How can an antibody grip a surface where acidic and basic side chains crowd among small polar and nonpolar ones? A charge that suits one neighbor may repel the next, and any polar group that gets buried must trade water for a new partner. That is the problem at this site on a low molecular weight phosphatase family protein from Actinomycetes.

Target sequence: MARSRLPSRSRARAASGPRCRAGTRSCSAPRKHPSPTTEGCPTDPTRAFRGAPALRSSVTTDRPTVLFVCVSNGGKSQMAEALLRAHVGDAAAIHSAGTAPKGKINAESAASVARAGASMEAATSKAINRDLLRTADRVIVLGRDAQVEPVEGMKATIERWDTDEPSVRGIEGDERMDLIRDDIRNRVEALADELGLGRRP

Starting antibody Fv: VH: EVQLVESGGGLVQPGGSLRLSCAASGFTIKGYAIHWVRQAPGKGLEWLGEIYPFDGDTDYADSVKGRFTISADTSKNTAYLQMNSLRAEDTAVYYCARPLSDSDASPFAYWGQGTLVTVSS VL: DIQMTQSPSSLSASVGDRVTITCRASQDIVNVLAWYQQKPGKAPKLLIYSAYILQSGVPSRFSGSGSGTDFTLTISSLQPEDFATYYCQQTYGITSTFGQGTKVEIK

Structure prediction before any mutation:
């Protein structure tokens, strides 16, 4: 709960929010990742490709659990959580955390996702829950700075997204943050396709 | 090129006030925390506080809380350290610094050259 | 505040020696620790961040290790240009703190 009583440090600190370093393969232009599946199910109705019981490789009772991590949990990981939630709704259990959470949400990041129709209004900066780290189906670290120590019995391999850094191209302000947001949005949409999830109606 | 330049240092008497400036170039300060760090002669580094100019949020070390105020003017791409009720132990070189990345736990990759403040009768 | 304690306060070593400097945090900071080098009259220079990651342009003889509360900076083969004072820093907490420094002198 970030609602503060001054003069404590309870107010959201707009920690200089998205501190993601590009792995520099950044997209100077937003691009659709080609990724999603290339192969949908056949259209042959006799094959029971519908999510009927036989197709439960997309198990209807299992929601994939996705954990996004950055350092502070005030910027990029919150953006990823908000953007994936806007895309797939309740079809996935979506979480974010920080390796060094400071209890503040990046106001610049929040404004950027709002411009894209997603919301960080309920976001709180929080530490990694170790049980969640162990049980998540996907654990994704945004940027190069956060280092996540694996836990015993961990289900997922820790993945890293080396997200765009438009400032190295001289792009700043709202455009900088929107390009970072769009890079993350493309990646979370590709992730949703990998998990077999559709866009939220 | 990312650059930070401190200015405003000088001699001041105990109980006095002084305002330091941190002029930034090569980047826009609005999107980055700007930190102040000081170093007394022959001593180690001491973090004083930070500001995030996008919304003006600040944090301070206990040693200067209540006496020092950090502010920023994004139209001038400059951060400020207002120092009040100065004491002899505030004598130091004052640096401003910017993080390596936009992560708020990011280490300080860019430093100014420092400006000397001497508090002496 | 999170206290950072460096050891030793100073050391003397010969060119080619392996030098080890330690830093202890008063609480668990995971790996949110940086190392800086400072030469007289100059601003600090970032060497290592996230306990292990070498900053661009820093020679590979520098390395960092540790997590939690105990961290180490190692210079594998000391060079004449490594005469300096070294500081650790945590940025895990709301406030940041530096260690008191370790002065490395070349014999």
């Amino acid at each position: 709960m970030a609602r503060s009583r001054l003069p404590s440090r309870s107010r959201a600190r707009a920690a200089s929010g998205p501190r993601c370093r590009a792995g520099t393969r950044s997209c100077s232009a937003p691009r659709k990742h080609p990724s999603p599946t290339t192969e949908g199910c056949p259209t042959d109705p006799t094959r029971a490709f519908r999510g009927a019981p036989a197709l439960r490789s997309s198990v209807t009772t299992d929601r994939p659990t996705v954990l996004f991590v950055c350092v502070s949990n005030g910027g990029k990981s919150q953006m990823a959580e908000a953007l994936l939630r806007a895309h797939v709704g309740d079809a996935a259990a979506i979480h974010s955390a920080g390796t060094a959470p400071k209890g503040k949400i990046n106001a610049e990041s929040a404004a950027s996702v709002a411009r894209a129709g997603a919301s960080m209004e309920a976001a709180t900066s929080k530490a990694i829950n170790r049980d969640l780290l162990r049980t998540a189906d996907r654990v994704i670290v945004l940027g190069r700075d956060a280092q996540v120590e694996p836990v015993e019995g961990m289900k997922a391999t820790i993945e890293r997204w080396d997200t765009d850094e438009p400032s190295v191209r001289g792009i700043e302000g709202d455009e900088r943050m929107d390009l970072i947001r769009d890079d993350i949005r493309n990646r979370v949409e590709a992730l949703a396709d990998e998990l077999g999830l559709g866009r939220r109606p | 090129e990312v650059q930070l330049v401190e200015s405003g240092g000088g001699l001041v008497q105990p109980g006095g006030s002084l305002r330091l400036s941190c002029a930034a170039s090569g980047f826009t300060i609005k999107g980055y925390a700007i930190h102040w760090v000081r170093q007394a002669p022959g001593k180690g580094l001491e973090w004083l506080g930070e500001i995030y100019p996008f919304d003006g949020d600040t944090d301070y070390a206990d040693s200067v809380k209540g006496r020092f105020t950090i502010s920023a003017d994004t139209s001038k791409n400059t951060a400020y350290l207002q120092m009040n009720s100065l004491r002899a132990e505030d004598t130091a070189v004052y640096y401003c610094a910017r993080p390596l990345s936009d992560s708020d736990a990011s280490p300080f990759a860019y430093w100014g050259q420092g400006t000397l403040v001497t508090v002496s009768s | 505040d999170i206290q950072m304690t460096q050891s030793p306060s100073s050391l003397s070593a010969s060119v080619g020696d392996r030098v080890t400097i330690t830093c202890r945090a008063s609480q668990d900071i995971v790996n949110v620790l940086a190392w800086y080098q400072q030469k007289p009259g100059k601003a600090p220079k970032l060497l290592i961040y996230s306990a292990y990651i070498l900053q661009s342009g820093v020679p590979s003889r520098f390395s960092g290790s540790g997590s939690g509360t105990d961290f180490t900076l190692t210079i594998s083969s000391l060079q004449p240009e490594d005469f300096a004072t070294y500081y650790c820093q945590q940025t895990y907490g709301i406030t940041s703190t530096f260690g008191q420094g370790t002065k490395v002198e070349i014999k």

All structures and binding outcomes here come from computation, and none from experiment. Numbering runs sequentially along each chain. Antibody residues are marked heavy or light, and all others belong to the target. Each variant is compared with the working design, the best one so far.

What happens with heavy S103D + D104S, which moves an aspartate one place along CDR-H3? The variant is predicted to bind far more tightly and becomes the working design. Heavy Ser103 only rested against Val71, whereas heavy Asp103 hydrogen bonds to the side chain and backbone of Ser72. Heavy Ser104 gives up its predecessor's bond to Ser72 but keeps the backbone link to Lys102. The carboxylate seems better placed now, although the pose also shifts, bringing light Tyr52 to Gln147 and parting heavy Thr28 from Glu172.

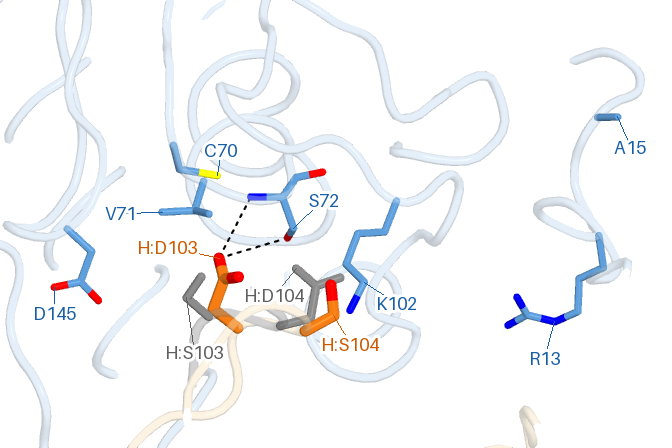
Heavy S103D + D104S near Val71, Ser72 and Lys102, with old side chains gray, new ones orange and target residues blue. In every panel, a dashed line is a polar contact in that particular model; the discussion ignores those that don't recur across predictions.

Can amides replace acids, as in heavy D57N + D103N? This pair is computed to be unfavorable. In CDR-H2, heavy Asn57 hydrogen bonds to Lys104, which the aspartate only grazed. Heavy Asn103, however, loses the bonds to Ser72 and lies against Val71. A carboxylate is the stronger hydrogen bond acceptor, which may explain the loss.

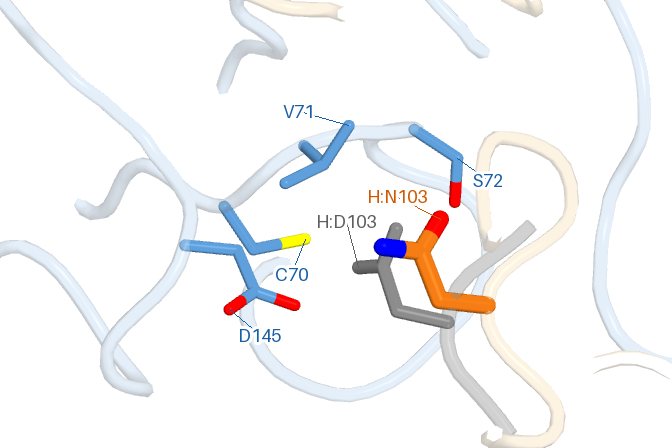
Heavy D103N beside Cys70, Val71 and Ser72.

How does heavy S104G + light Y52R fare? Predicted binding is about the same, so the working design stands. Heavy Gly104 still bonds to Lys102 through its backbone, which needs no side chain. In CDR-L2, light Arg52 keeps a hydrogen bond to Gln147 without the tyrosine's packing.

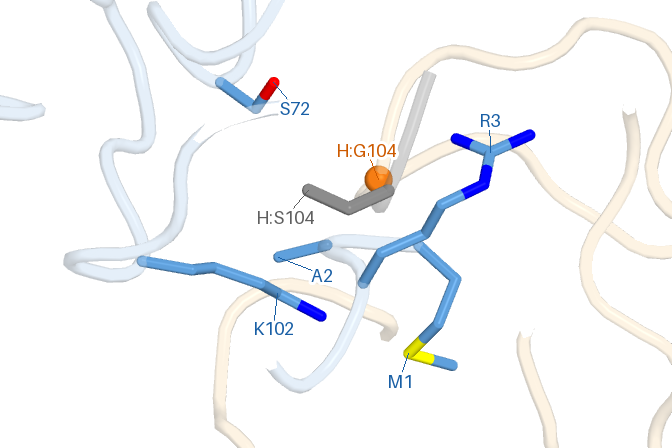
Heavy S104G near Ser72 and Lys102.

What about removing one serine and adding another, with heavy S101G + light G93S? The computed effect is neutral, and neither is kept. Heavy position 101 in CDR-H3 has no lasting contact either way, and light position 93 in CDR-L3 retains its backbone bond to Lys102.

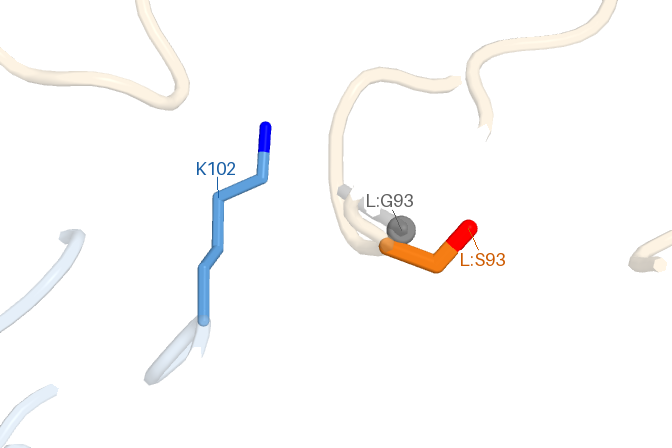
Light G93S beside Lys102.

What follows from heavy Y52R + D102P, in CDR-H2 and CDR-H3? Binding is predicted to be far weaker. Heavy Tyr52 hydrogen bonded to Asn106, but the arginine puts a positive charge near Lys104. Heavy Pro102 merely leans on Arg176, where the aspartate formed a salt bridge, and heavy Asp103 loses its bond to the Ser72 backbone. Repulsion and a proline-constrained loop could both contribute.

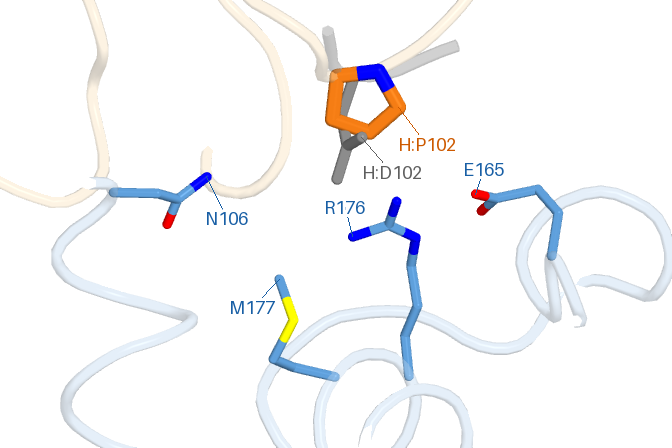
Heavy D102P among Asn106, Glu165, Arg176 and Met177.

And heavy Y32K + D55V, in CDR-H1 and CDR-H2? These are computed to be strongly unfavorable. Heavy Tyr32 only brushed the patch around Glu172 and Arg176, but the lysine brings a like charge close to Arg176. Heavy Val55 largely loses the aspartate's contact with Ala107. Repulsion is plausible, though the valine may share the blame.

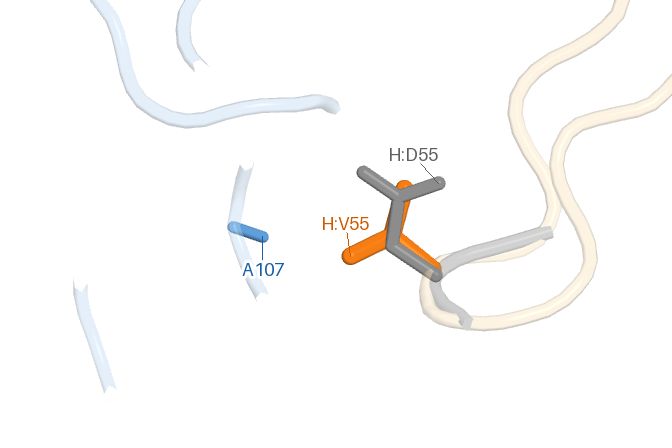
Heavy D55V beside Ala107, with the old binder laid onto the new pose.

What does trimming side chains with light N31S + Y52S do? It leaves predicted binding essentially unchanged, and the working design stays. Light Asn31 in CDR-L1 and light Tyr52 both lay against Gln147, the tyrosine also hydrogen bonding to it, while the serines hardly reach it. These contacts appear dispensable.

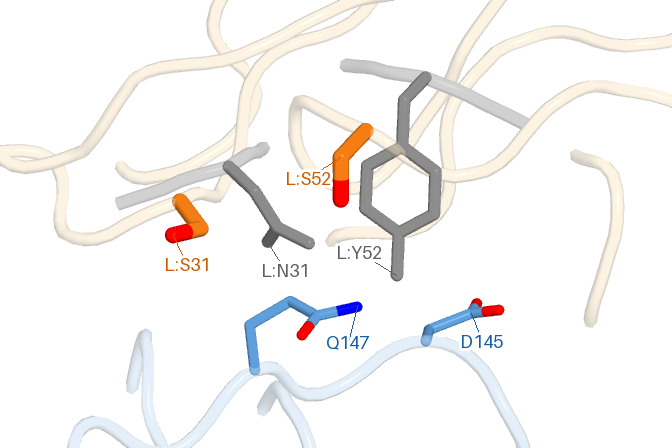
Light N31S + Y52S near Asp145 and Gln147.

How do two earlier mutations behave together, in heavy D57N + S104G? They are computed to be neutral and are not kept. Heavy Asn57 again hydrogen bonds to Lys104, while heavy Gly104 this time loses the backbone bond to Lys102. Since D57N is tolerated here, heavy D103N probably caused the earlier loss.

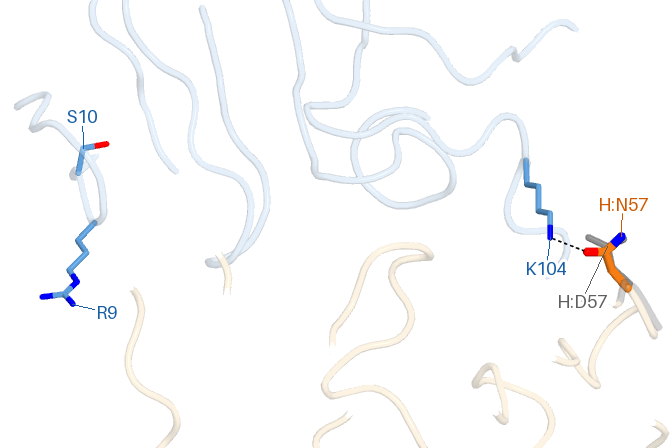
Heavy D57N near Arg9, Ser10 and Lys104.

What comes of heavy S101G + light I53F? This variant is predicted to bind more tightly, and both mutations are carried forward. Heavy Gly101 still has no stable partner. In CDR-L2, light Ile53 skimmed Arg144 and Asp145, whereas the broader phenylalanine lies against Asp145. Light Ser50 also gains a hydrogen bond to Asp145, as light Tyr52 stops packing against Gln147. The glycine appeared earlier in a neutral pair, making the ring the likelier contributor.

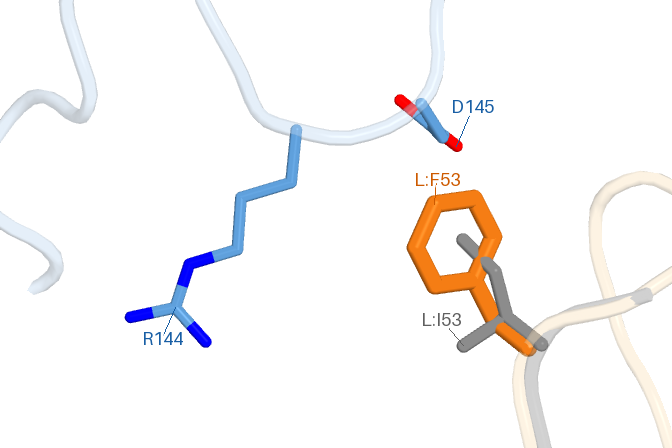
Light I53F beside Arg144 and Asp145.

What is the effect of heavy K30R + D102F? The pair is computed to be favorable and joins the working design. In CDR-H1, heavy Arg30 forms a salt bridge with Asp174, where the lysine had no steady partner. Heavy Phe102 gives up the salt bridge to Arg176 and settles against Met177, Ile180 and Lys76, whose nonpolar carbons plausibly suit a ring. The pose shifts, and heavy Tyr32 now packs against Arg176. Neither mutation can be credited alone.

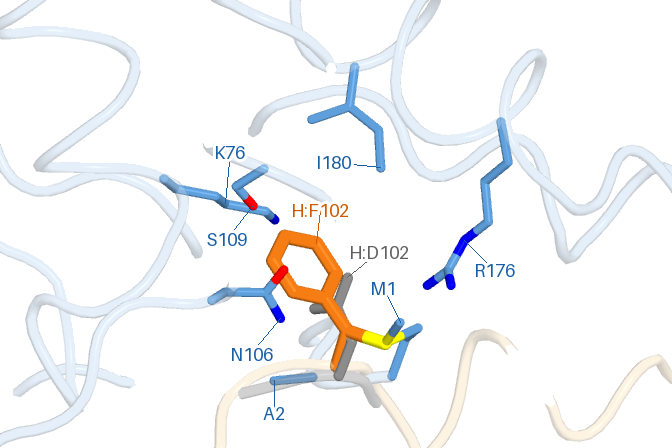
Heavy D102F among Lys76, Arg176 and Ile180.

Where does light N31K + Y92S lead? Weaker binding is predicted, in a different pose. Light Lys31 gains a salt bridge to Glu149 but loses the hydrogen bond that the asparagine now makes to the Asp145 backbone. In CDR-L3, light Ser92 scarcely reaches Ala100, on which the tyrosine rested. The new charge pair apparently cannot offset these changes.

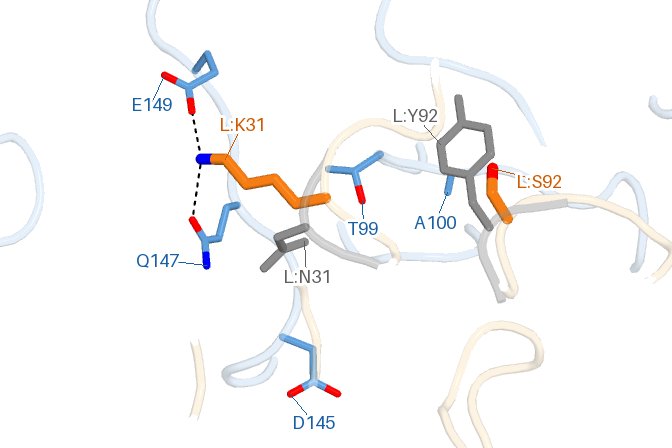
Light N31K + Y92S near Ala100, Asp145, Gln147 and Glu149.

What of light Y49S + S56D, in the framework and CDR-L2? Computed binding holds about level, and neither is adopted. Light Tyr49 grazed Asp145 and the serine grazes Arg144, while light position 56 has no regular contact either way. The shifted pose loses light Phe53's packing on Asp145 and light Ser67's bond to Gln147, so neither seems essential.

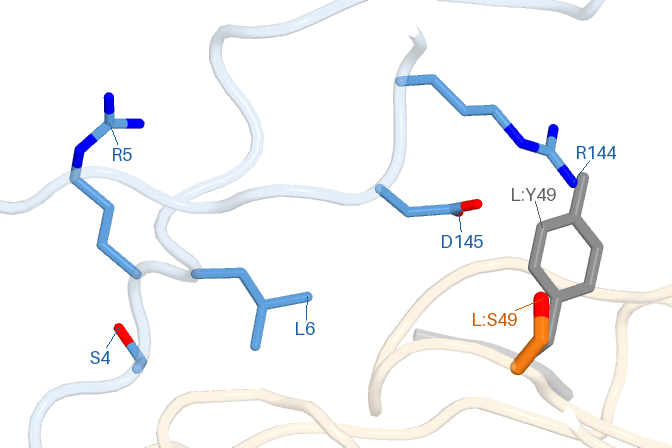
Light Y49S near Arg144 and Asp145.

What if basic side chains replace rings, in heavy F102K + light Y92R? The exchange is computed to be unfavorable. Heavy Lys102 still meets Met177, but leaves Lys76 and Ile180 and lies against the like-charged Arg176. Light Arg92 keeps contact with Ala100 and adds a bond to the Pro101 backbone. The lysine looks the poorer fit, although contacts also rearrange elsewhere.

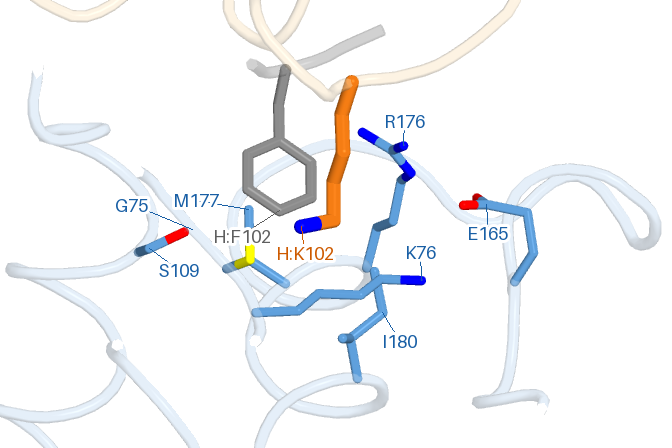
Heavy F102K among Lys76, Arg176, Met177 and Ile180.

How does the site respond to heavy Y32E + G101Y? This variant is predicted to bind more weakly. Heavy Glu32 forms a salt bridge with Arg176, replacing a tyrosine that lay against Arg176 and hydrogen bonded to Glu172. Heavy Tyr101 reaches Asp145 and bonds to it, which glycine could not. The contacts alone do not explain the loss, though placing an acid near Glu172 may be costly.

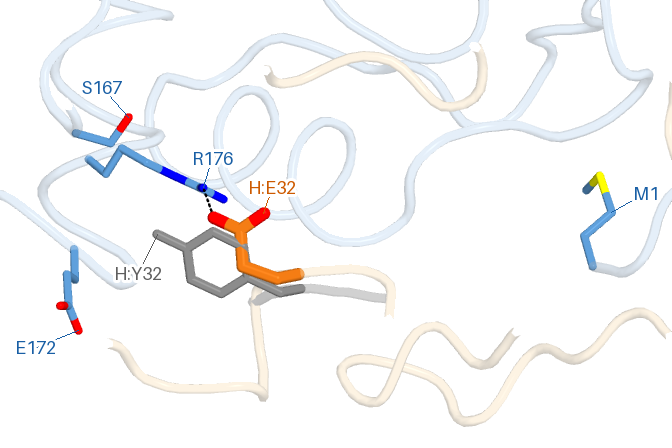
Heavy Y32E near Ser167, Glu172 and Arg176.

The best design overall therefore carries heavy K30R + S101G + D102F + S103D + D104S and light I53F. It has a confidently modelled interface and is predicted to bind far more tightly than the start.

Final sequence: VH: EVQLVESGGGLVQPGGSLRLSCAASGFTIRGYAIHWVRQAPGKGLEWLGEIYPFDGDTDYADSVKGRFTISADTSKNTAYLQMNSLRAEDTAVYYCARPLGFDSASPFAYWGQGTLVTVSS VL: DIQMTQSPSSLSASVGDRVTITCRASQDIVNVLAWYQQKPGKAPKLLIYSAYFLQSGVPSRFSGSGSGTDFTLTISSLQPEDFATYYCQQTYGITSTFGQGTKVEIK

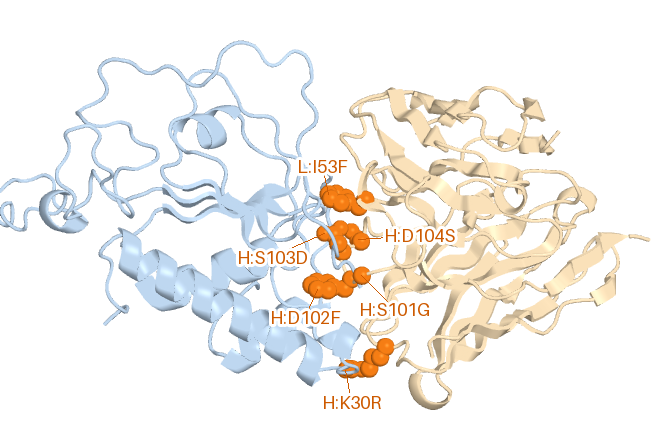
The final complex, with the target pale blue, the binder pale orange and side chains that differ from the start as orange spheres.

So what does this target want? The predictions favor a carboxylate at heavy 103 for Ser72, the best-supported preference, and an aromatic ring at heavy 102 against Lys76, Met177 and Ile180, accompanied by arginine at heavy 30 for Asp174. They also favor phenylalanine at light 53, near Asp145. Tyrosines at heavy 32, heavy 52 and light 92 look worth keeping, as every variant replacing one was predicted to be weaker, though always alongside another mutation. In the final model, heavy Asp57 and Asp59 pair with Lys104, and backbone bonds hold Lys102, with small residues tolerated at heavy 104 and light 93.

The predictions argue against positive charges close to Lys104 or Arg176, proline at heavy 102 and an amide at heavy 103. They also caution against trading a well-seated ring for a new salt bridge or hydrogen bond, since an added polar contact often came with no predicted gain.